# Mutating a minibinder against an HD domain protein

The target is an HD domain protein from Hoylesella buccalis.

Target sequence: MNNFDELRDKAMQIATEVHKTQVDKGGKPYIGHPLRVEKLCQDDDSKIVALLHDTIEDGDITAEYLLTQGFPTYIVDAVLSVSRNKGEDYFDFIQRSKANPIGRIG

Starting binder sequence: SFNNYFNAFMIHMFREMDDDVLDEAEKLRKKYQSLPKSERKKVAKKILENEIKDPDVKIAFAMLIIQNIIASGEDDKEFIKWLIKLIKSLLN

Computed backbone of the complex, before any changes:
Amino acid sequence: MNNFDELRDKAMQIATEVHKTQVDKGGKPYIGHPLRVEKLCQDDDSKIVALLHDTIEDGDITAEYLLTQGFPTYIVDAVLSVSRNKGEDYFDFIQRSKANPIGRIG
Amino acid sequence: SFNNYFNAFMIHMFREMDDDVLDEAEKLRKKYQSLPKSERKKVAKKILENEIKDPDVKIAFAMLIIQNIIASGEDDKEFIKWLIKLIKSLLN
């Protein structure tokens, strides 16, 4: 078992607990939404962020708690960023940053 | 890195989308990835321009294509630029 498998299992446990009583618009378990987002992600780190992306906003989970569970800082920062930022801000941020292939393309 | 920032943007956008949109985008991603590499750009442009009614599905599919190009290490800057322009036009 590698570090991703361990982190994914833990992310799944946390997301399942946070969302256990939530339902979507169709009355189905809300956990289906983060699972769909995870399925769409093509790399391990993004999959973990996808599973956790609503746990801070929708649950009483803190960034500190996620750190205690062994998630590295860059994962926790990404979860916070997804929860608090508007999508268009990332495009603007990407255009301004030094690691910005979009800026070089455009 | 750009991959990390783009992935966060993509997840943020998916957070706001209905599961129907995400399911349709997944179908389109699978179709795209099943194509020979030489056909992908042509077919993706056709789908994005002519075959998708829901702007959220267009945005989601375009983002998935960008992620695939970046993850594969391909250097198709012109196609990525085209996809980004499409996403920006749909967010207005």
């Amino acid at each position: 078992m590698n570090n991703f498998d361990e982190l994914r299992d833990k992310a799944m446990q946390i997301a399942t607990e946070v969302h256990k009583t939530q339902v979507d618009k169709g009355g189905k378990p809300y956990i289906g939404h983060p699972l769909r987002v995870e399925k769409l992600c093509q790399d391990d780190d993004s999959k973990i962020v996808a599973l956790l992306h609503d746990t801070i906003e929708d649950g009483d989970i803190t960034a500190e708690y996620l750190l205690t569970q062994g998630f590295p800082t860059y994962i926790v920062d990404a979860v916070l960023s997804v929860s608090r930022n508007k999508g268009e801000d990332y495009f603007d941020f990407i255009q301004r940053s030094k690691a910005n292939p979009i800026g070089r393309i455009g | 890195s750009f991959n990390n920032y783009f992935n966060a943007f993509m997840i943020h956008m998916f957070r706001e989308m209905d599961d129907d949109v995400l399911d349709e985008a997944e179908k389109l991603r699978k179709k795209y990835q099943s194509l020979p590499k030489s056909e992908r750009k042509k077919v993706a442009k056709k789908i994005l321009e002519n075959e998708i009614k829901d702007p959220d599905v267009k945005i989601a599919f375009a983002m998935l294509i960008i992620q695939n190009i970046i993850a594969s290490g391909e250097d198709d800057k012109e196609f990525i630029k085209w996809l980004i322009k499409l996403i920006k036009s749909l967010l207005n």

Every complex here is a computed model, and every binding outcome is a prediction rather than a measurement.

## Q to K at position 33

How does this mutant fare against the target compared with the starting binder, our first template?

Result: It is predicted to fare better, and becomes the template. Binder Q33 hydrogen-bonds to target Q42, whereas K33 only grazes it. New hydrogen bonds appear nearby, from binder R29 to the backbone of target K39 and L40, and from the backbone of binder N68 to target Q42. The benefit may come through these neighbors.

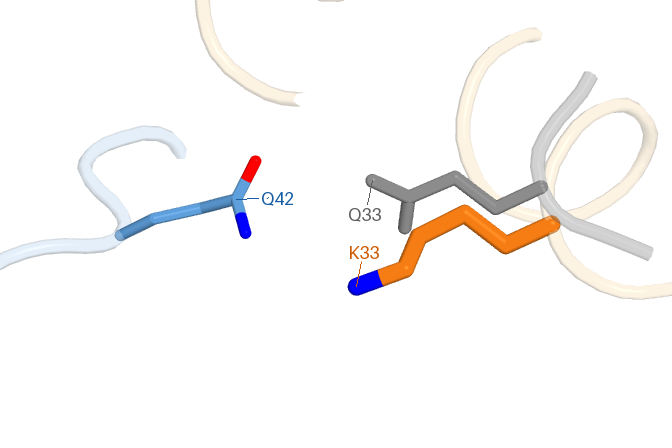
Q to K at position 33 beside target Q42, with the old side chain gray, the new one orange and target residues blue. Throughout, dashed lines are the polar contacts of just the one model drawn; a bond that most other predictions lack is treated as absent in the text.

## L to F at position 64

Does this mutation improve recognition of the target?

Result: No, predicted recognition worsens, and the template stays. Binder L64 rests against target L40, while F64 lies against target Q42 instead. Binder E26 and R29 also lose contacts with L40, although binder A25 gains one. The larger ring probably fits this hydrophobic spot less well.

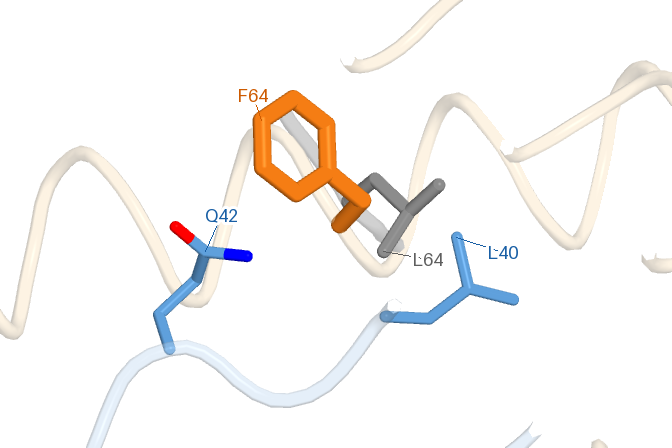
L to F at position 64, with target L40 and Q42.

## R to L at position 29

Where does this mutant stand relative to the template?

Result: Behind it in predicted binding, so R29 stays. Binder R29 touches target L40 and hydrogen-bonds to the backbone of target K39 and L40; L29 merely brushes target Q42. A leucine side chain cannot donate hydrogen bonds, which may explain the loss.

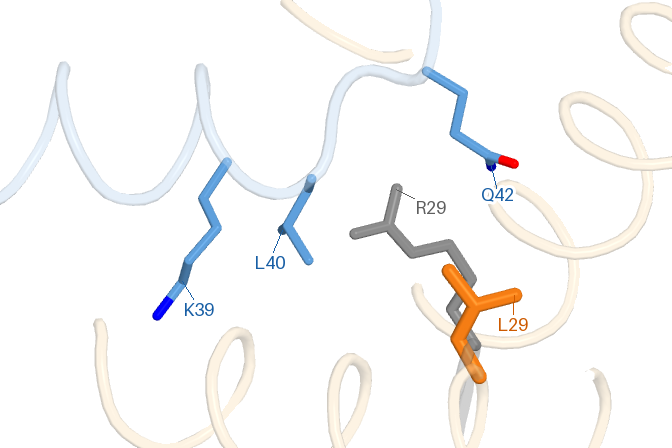
R to L at position 29, with target K39, L40 and Q42.

## M to F at position 10

Does this mutation sacrifice binding strength?

Result: Yes, a great deal of predicted strength, and it is dropped. Binder M10, in helix 1, nestles against target C41. The mutant cannot be placed reliably on the target, so its contacts are unknown. Perhaps a rigid ring cannot fit where flexible methionine does.

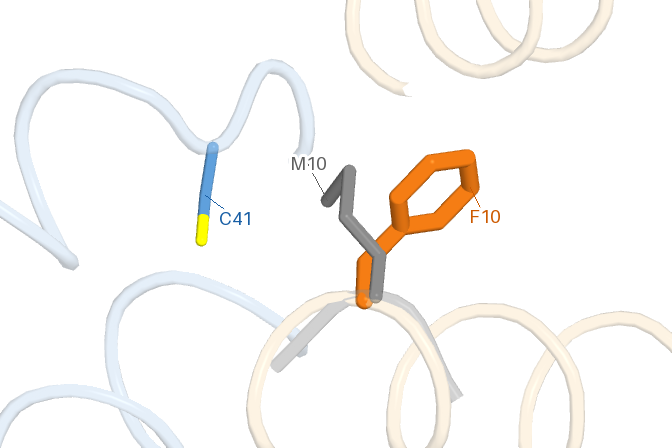
M to F at position 10, with target C41.

## L to E at position 22

Is binding increased, decreased or unchanged by this mutation?

Result: Predicted binding is greatly decreased, and L22 stays. This leucine in binder helix 2 lies against target R36 and L40, while the mutant has no dependable modeled arrangement. Glutamate might seem a partner for arginine, but it probably puts a charge where close nonpolar packing is needed.

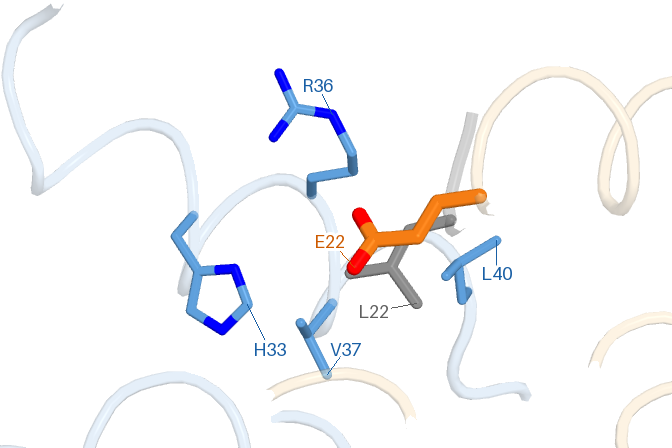
L to E at position 22, with target H33, R36, V37 and L40.

## N to Q at position 68

How does a mutant with this longer amide fare against the template?

Result: It fares worse in the prediction and is set aside. Binder N68 hydrogen-bonds to target Q42 through its backbone, whereas Q68 uses its side chain, and binder E26 stops touching target K39. The extra reach may disturb the local fit.

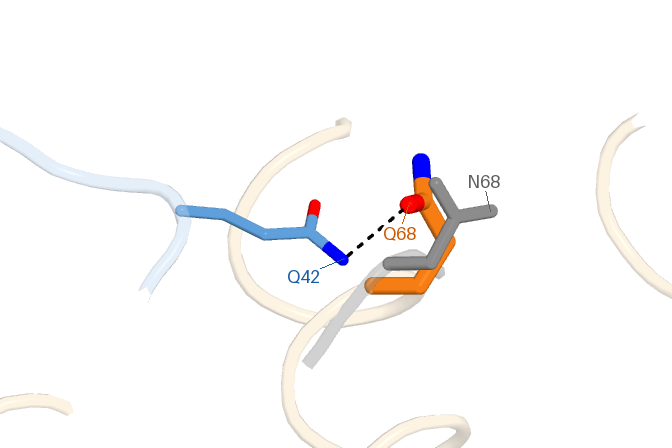
N to Q at position 68, with target Q42.

## D to K at position 23

Does reversing this charge improve recognition?

Result: No, modeled recognition worsens, so D23 remains. Binder D23 forms a salt bridge with target R36. K23 still touches that arginine but brings a positive charge beside it, and trading attraction for repulsion is the likely cost.

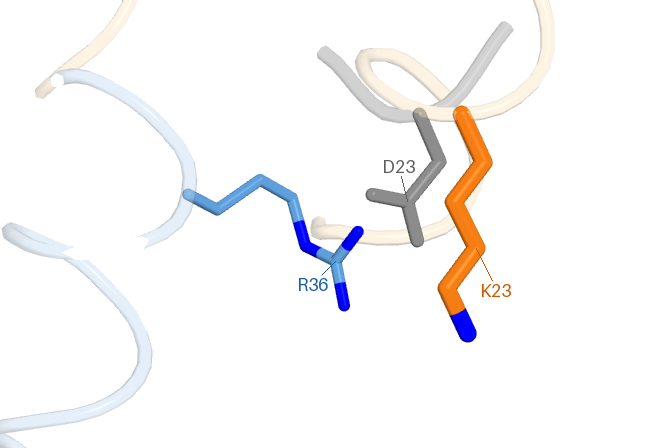
D to K at position 23, with target R36.

## K to Y at position 88

Where does this mutation leave the binder relative to the template?

Result: About level in predicted binding, and the template is unchanged. In binder helix 5, both K88 and Y88 lean on target I94. Lysine's hydrocarbon stem and tyrosine's ring apparently serve about equally well.

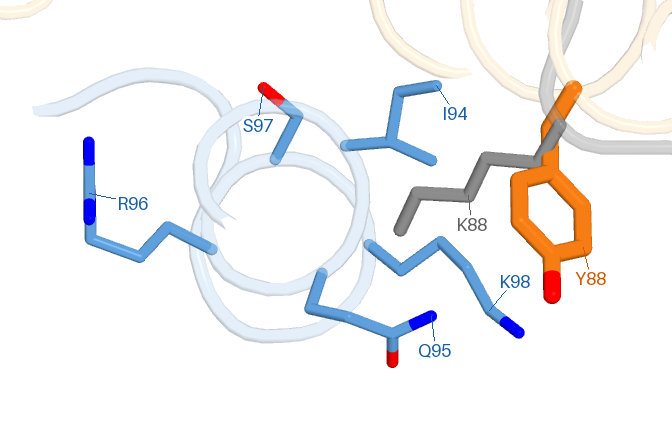
K to Y at position 88, with target I94 through K98.

## R to L at position 15

Does this mutant give up binding strength?

Result: Yes, predicted strength falls, and the template stands. Binder R15 lies against target H53 and forms salt bridges with target D54 and E57. L15 keeps the H53 contact and a backbone hydrogen bond to target H33, and also touches target V37. That added packing seems not to repay the loss of polar partners.

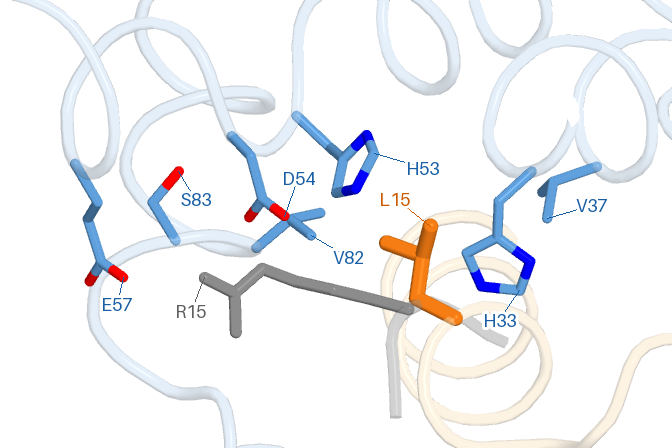
R to L at position 15, with target H33, V37, H53, D54 and E57.

## H to Q at position 12

Would you classify this mutant's binding as increased, decreased or unchanged?

Result: Essentially unchanged in the prediction, so the mutation is not adopted. Binder H12 hydrogen-bonds to the backbone of target V82. Q12 packs against V82 instead, and binder I11 gains contact with target A50, plausibly an even trade.

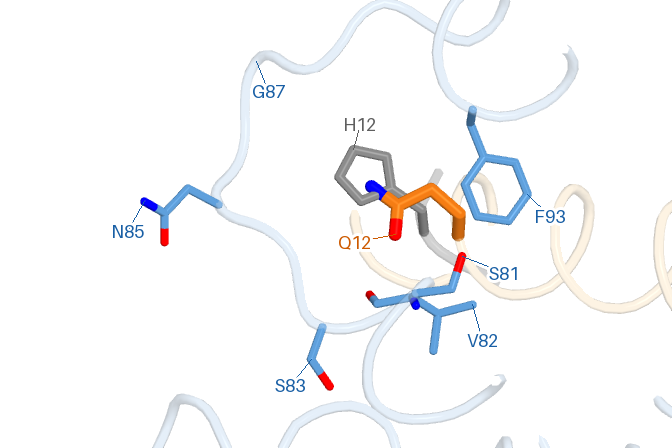
H to Q at position 12, with target V82 and its surroundings.

## L to M at position 22, D to H at position 23, N to L at position 92

How do these mutations fare together against the template?

Result: They are predicted to fare far worse, and none is kept. In the template, binder L22 meets target R36 and L40, binder D23 pairs with R36, and binder N92 has no stable target contact. The mutant yields no trustworthy complex. Disruption around R36 is a reasonable guess, but no single mutation can be blamed.

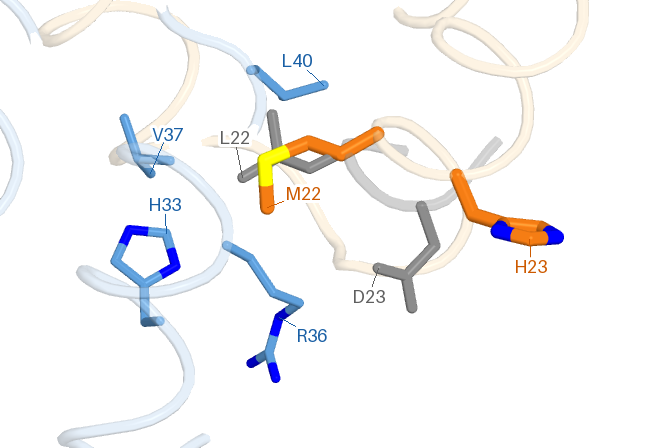
L to M at position 22 and D to H at position 23, with target H33, R36, V37 and L40.

## H to R at position 12

Does arginine here confer improved recognition?

Result: Yes, predicted recognition improves, and this mutant becomes the template. Where binder H12 hydrogen-bonds to the backbone of target V82, R12 bonds to the backbone of target S81 and N85 and lies along target V82, N85, K86 and G87. Arginine's length and hydrogen-bond donors probably suit this stretch of backbone carbonyls.

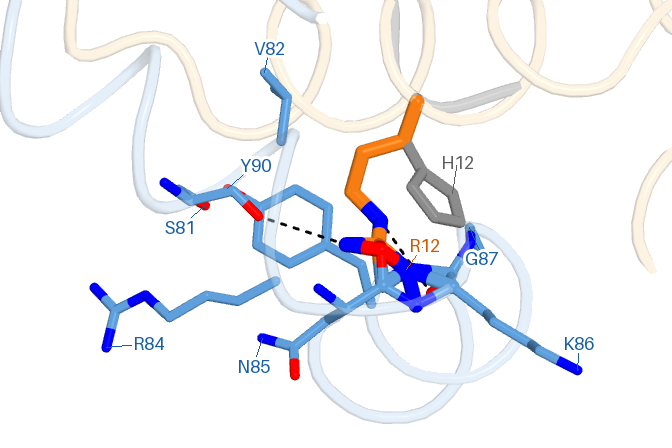
H to R at position 12, with target S81, V82, N85, K86 and G87.

## Y to I at position 5, Q to M at position 67, D to N at position 75

Where does this combination stand relative to the template?

Result: Behind it in modeled binding, so it is discarded. Binder I5 touches target F93 and I94, as Y5 does, and binder position 75 makes no lasting contact either way. Binder Q67 hydrogen-bonds to the backbone of target L40 and Q42 and packs against target C41 and Q42, whereas M67 hardly reaches Q42. Binder N68 also loses its bond to Q42. The missing amide is a plausible cause, though it is not tested alone.

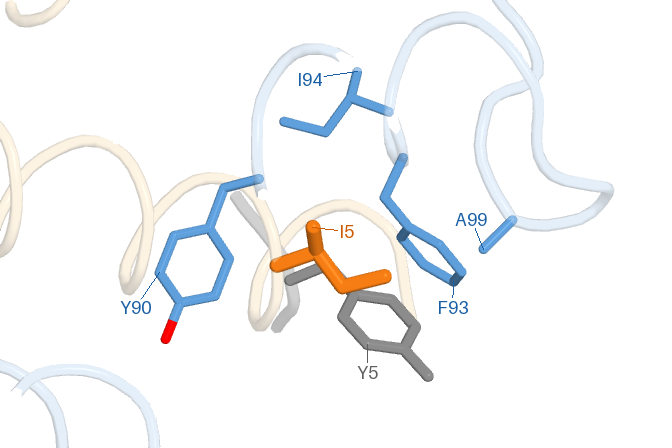
Y to I at position 5, with target Y90, F93, I94 and A99.

## L to F at position 22

Does this larger hydrophobic residue sacrifice binding strength?

Result: Yes, predicted strength drops sharply, and L22 is retained. Binder F22 keeps leucine's contacts with target R36 and L40 and adds target H33 and V37. However, binder R15 and D19 lose their hydrogen bonds to H33. The ring seems to gain its contacts by crowding out those of its neighbors.

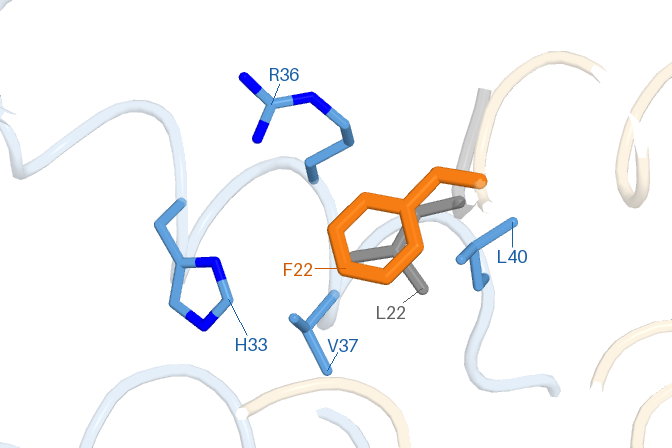
L to F at position 22, with target H33, R36, V37 and L40.

## R to S at position 12, D to E at position 19, E to K at position 26

Is binding increased, decreased or unchanged in this mutant?

Result: Greatly decreased, by prediction, and the template holds. Binder S12 bonds to the backbone of target G87 and touches target Y90, but lacks arginine's bonds to target S81 and N85. Binder E19 preserves the contacts of D19. Binder K26 still meets target L40 but loses target K39, perhaps through charge repulsion. Positions 12 and 26 are both suspects, but the effects cannot be separated.

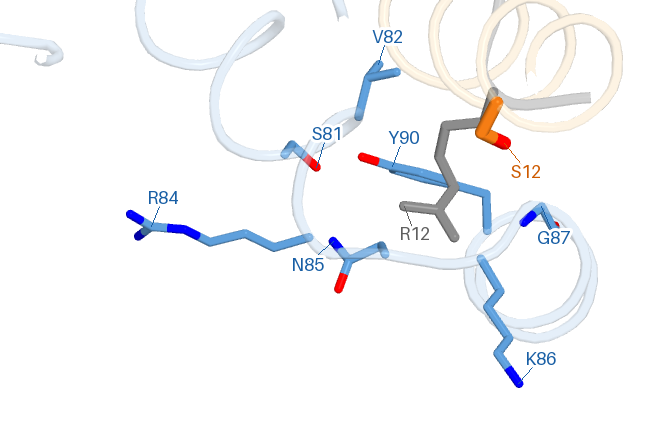
R to S at position 12, with target S81, V82, N85, G87 and Y90.

## F to V at position 14

How does this mutant fare compared with the template?

Result: It is predicted to fare worse, so F14 stays. Binder F14 and V14 both contact target V37 and L40, but valine presumably fills the space less completely. Binder R29 also loses its packing against L40, and binder N68 its bond to target Q42.

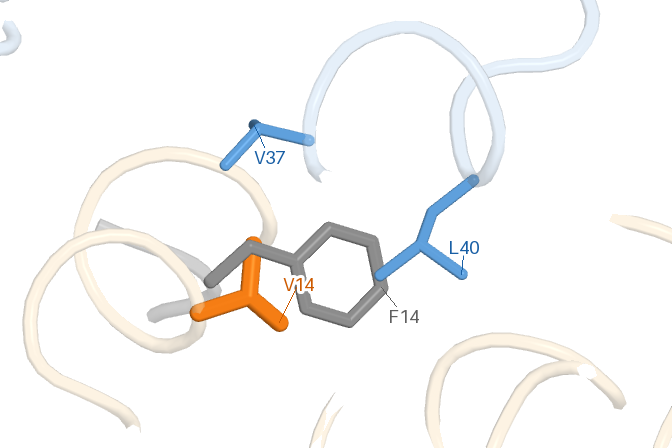
F to V at position 14, with target V37 and L40.

## Y to E at position 5, R to H at position 15, D to N at position 19

Do these mutations together improve recognition?

Result: Yes, computed recognition improves, and all three enter the template. Binder E5 gives up tyrosine's contacts with target F93 and I94. Binder H15 replaces the salt bridges to target D54 and E57 with hydrogen bonds to target H53 and D54. Binder N19 loses a salt bridge to target R36 and keeps a bond to target H33, while a like-charge encounter with target D24 becomes a hydrogen bond. Binder R12 now touches target F93, near the positive target R96. Better-matched polar contacts may outweigh the losses, but credit belongs to the set.

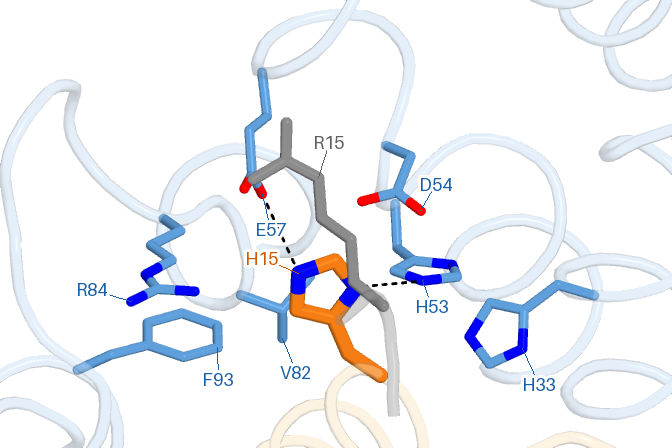
R to H at position 15, with target H33, H53, D54 and E57.

## R to M at position 29

Where does this mutant stand against the template?

Result: Far behind in predicted binding, so R29 remains. Binder R29 now only skims target K39, L40 and Q42, and M29 skims just Q42. Yet the binder shifts on the target: its N7 loses a hydrogen bond to target D43, and its I11 loses contact with target S46. Arginine's light contacts do not explain so large an effect.

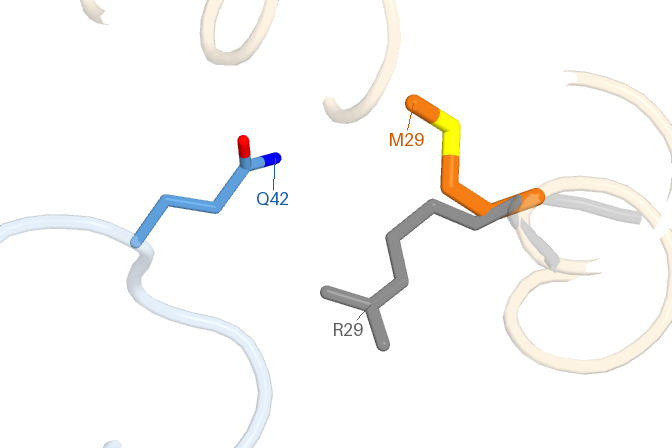
R to M at position 29, with target Q42 and the old binder superimposed on the new pose.

## What does this target want from a binder?

The best design, predicted to bind far better than the start, is: SFNNEFNAFMIRMFHEMDNDVLDEAEKLRKKYKSLPKSERKKVAKKILENEIKDPDVKIAFAMLIIQNIIASGEDDKEFIKWLIKLIKSLLN

It carries Y to E at position 5, H to R at position 12, R to H at position 15, D to N at position 19 and Q to K at position 33, and its interface is modeled with confidence.

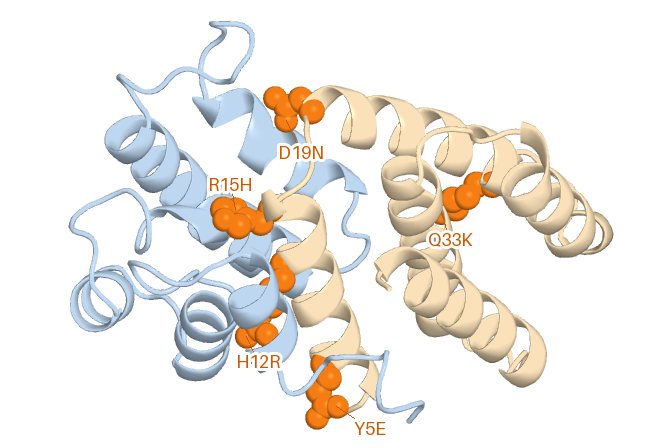
The whole final complex, with the target pale blue, the binder pale orange and side chains that differ from the start as orange spheres.

The predictions favor a closely fitted hydrophobic center, with binder M10, I11, F14, L22 and L64 covering target V37, L40 and C41. Size appears to matter: phenylalanine is disfavored at positions 10, 22 and 64, but preferred over valine at 14.

Around that center, they favor matched polar groups. Acidic binder D23 pairs with target R36, and binder Q67 and N68 hydrogen-bond around target Q42. Binder H15 bonds to target H53 and D54, and binder N19 to target D24 and H33, although these two are supported only together with E5. Arginine is the best residue tried at binder positions 12 and 29, and lysine is preferred over glutamine at 33.

The predictions argue against giving the binder a negative charge at 22, a positive charge at 23, or a nonpolar side chain at 15, 29 and possibly 67. They also caution against added packing that displaces a neighbor's hydrogen bonds.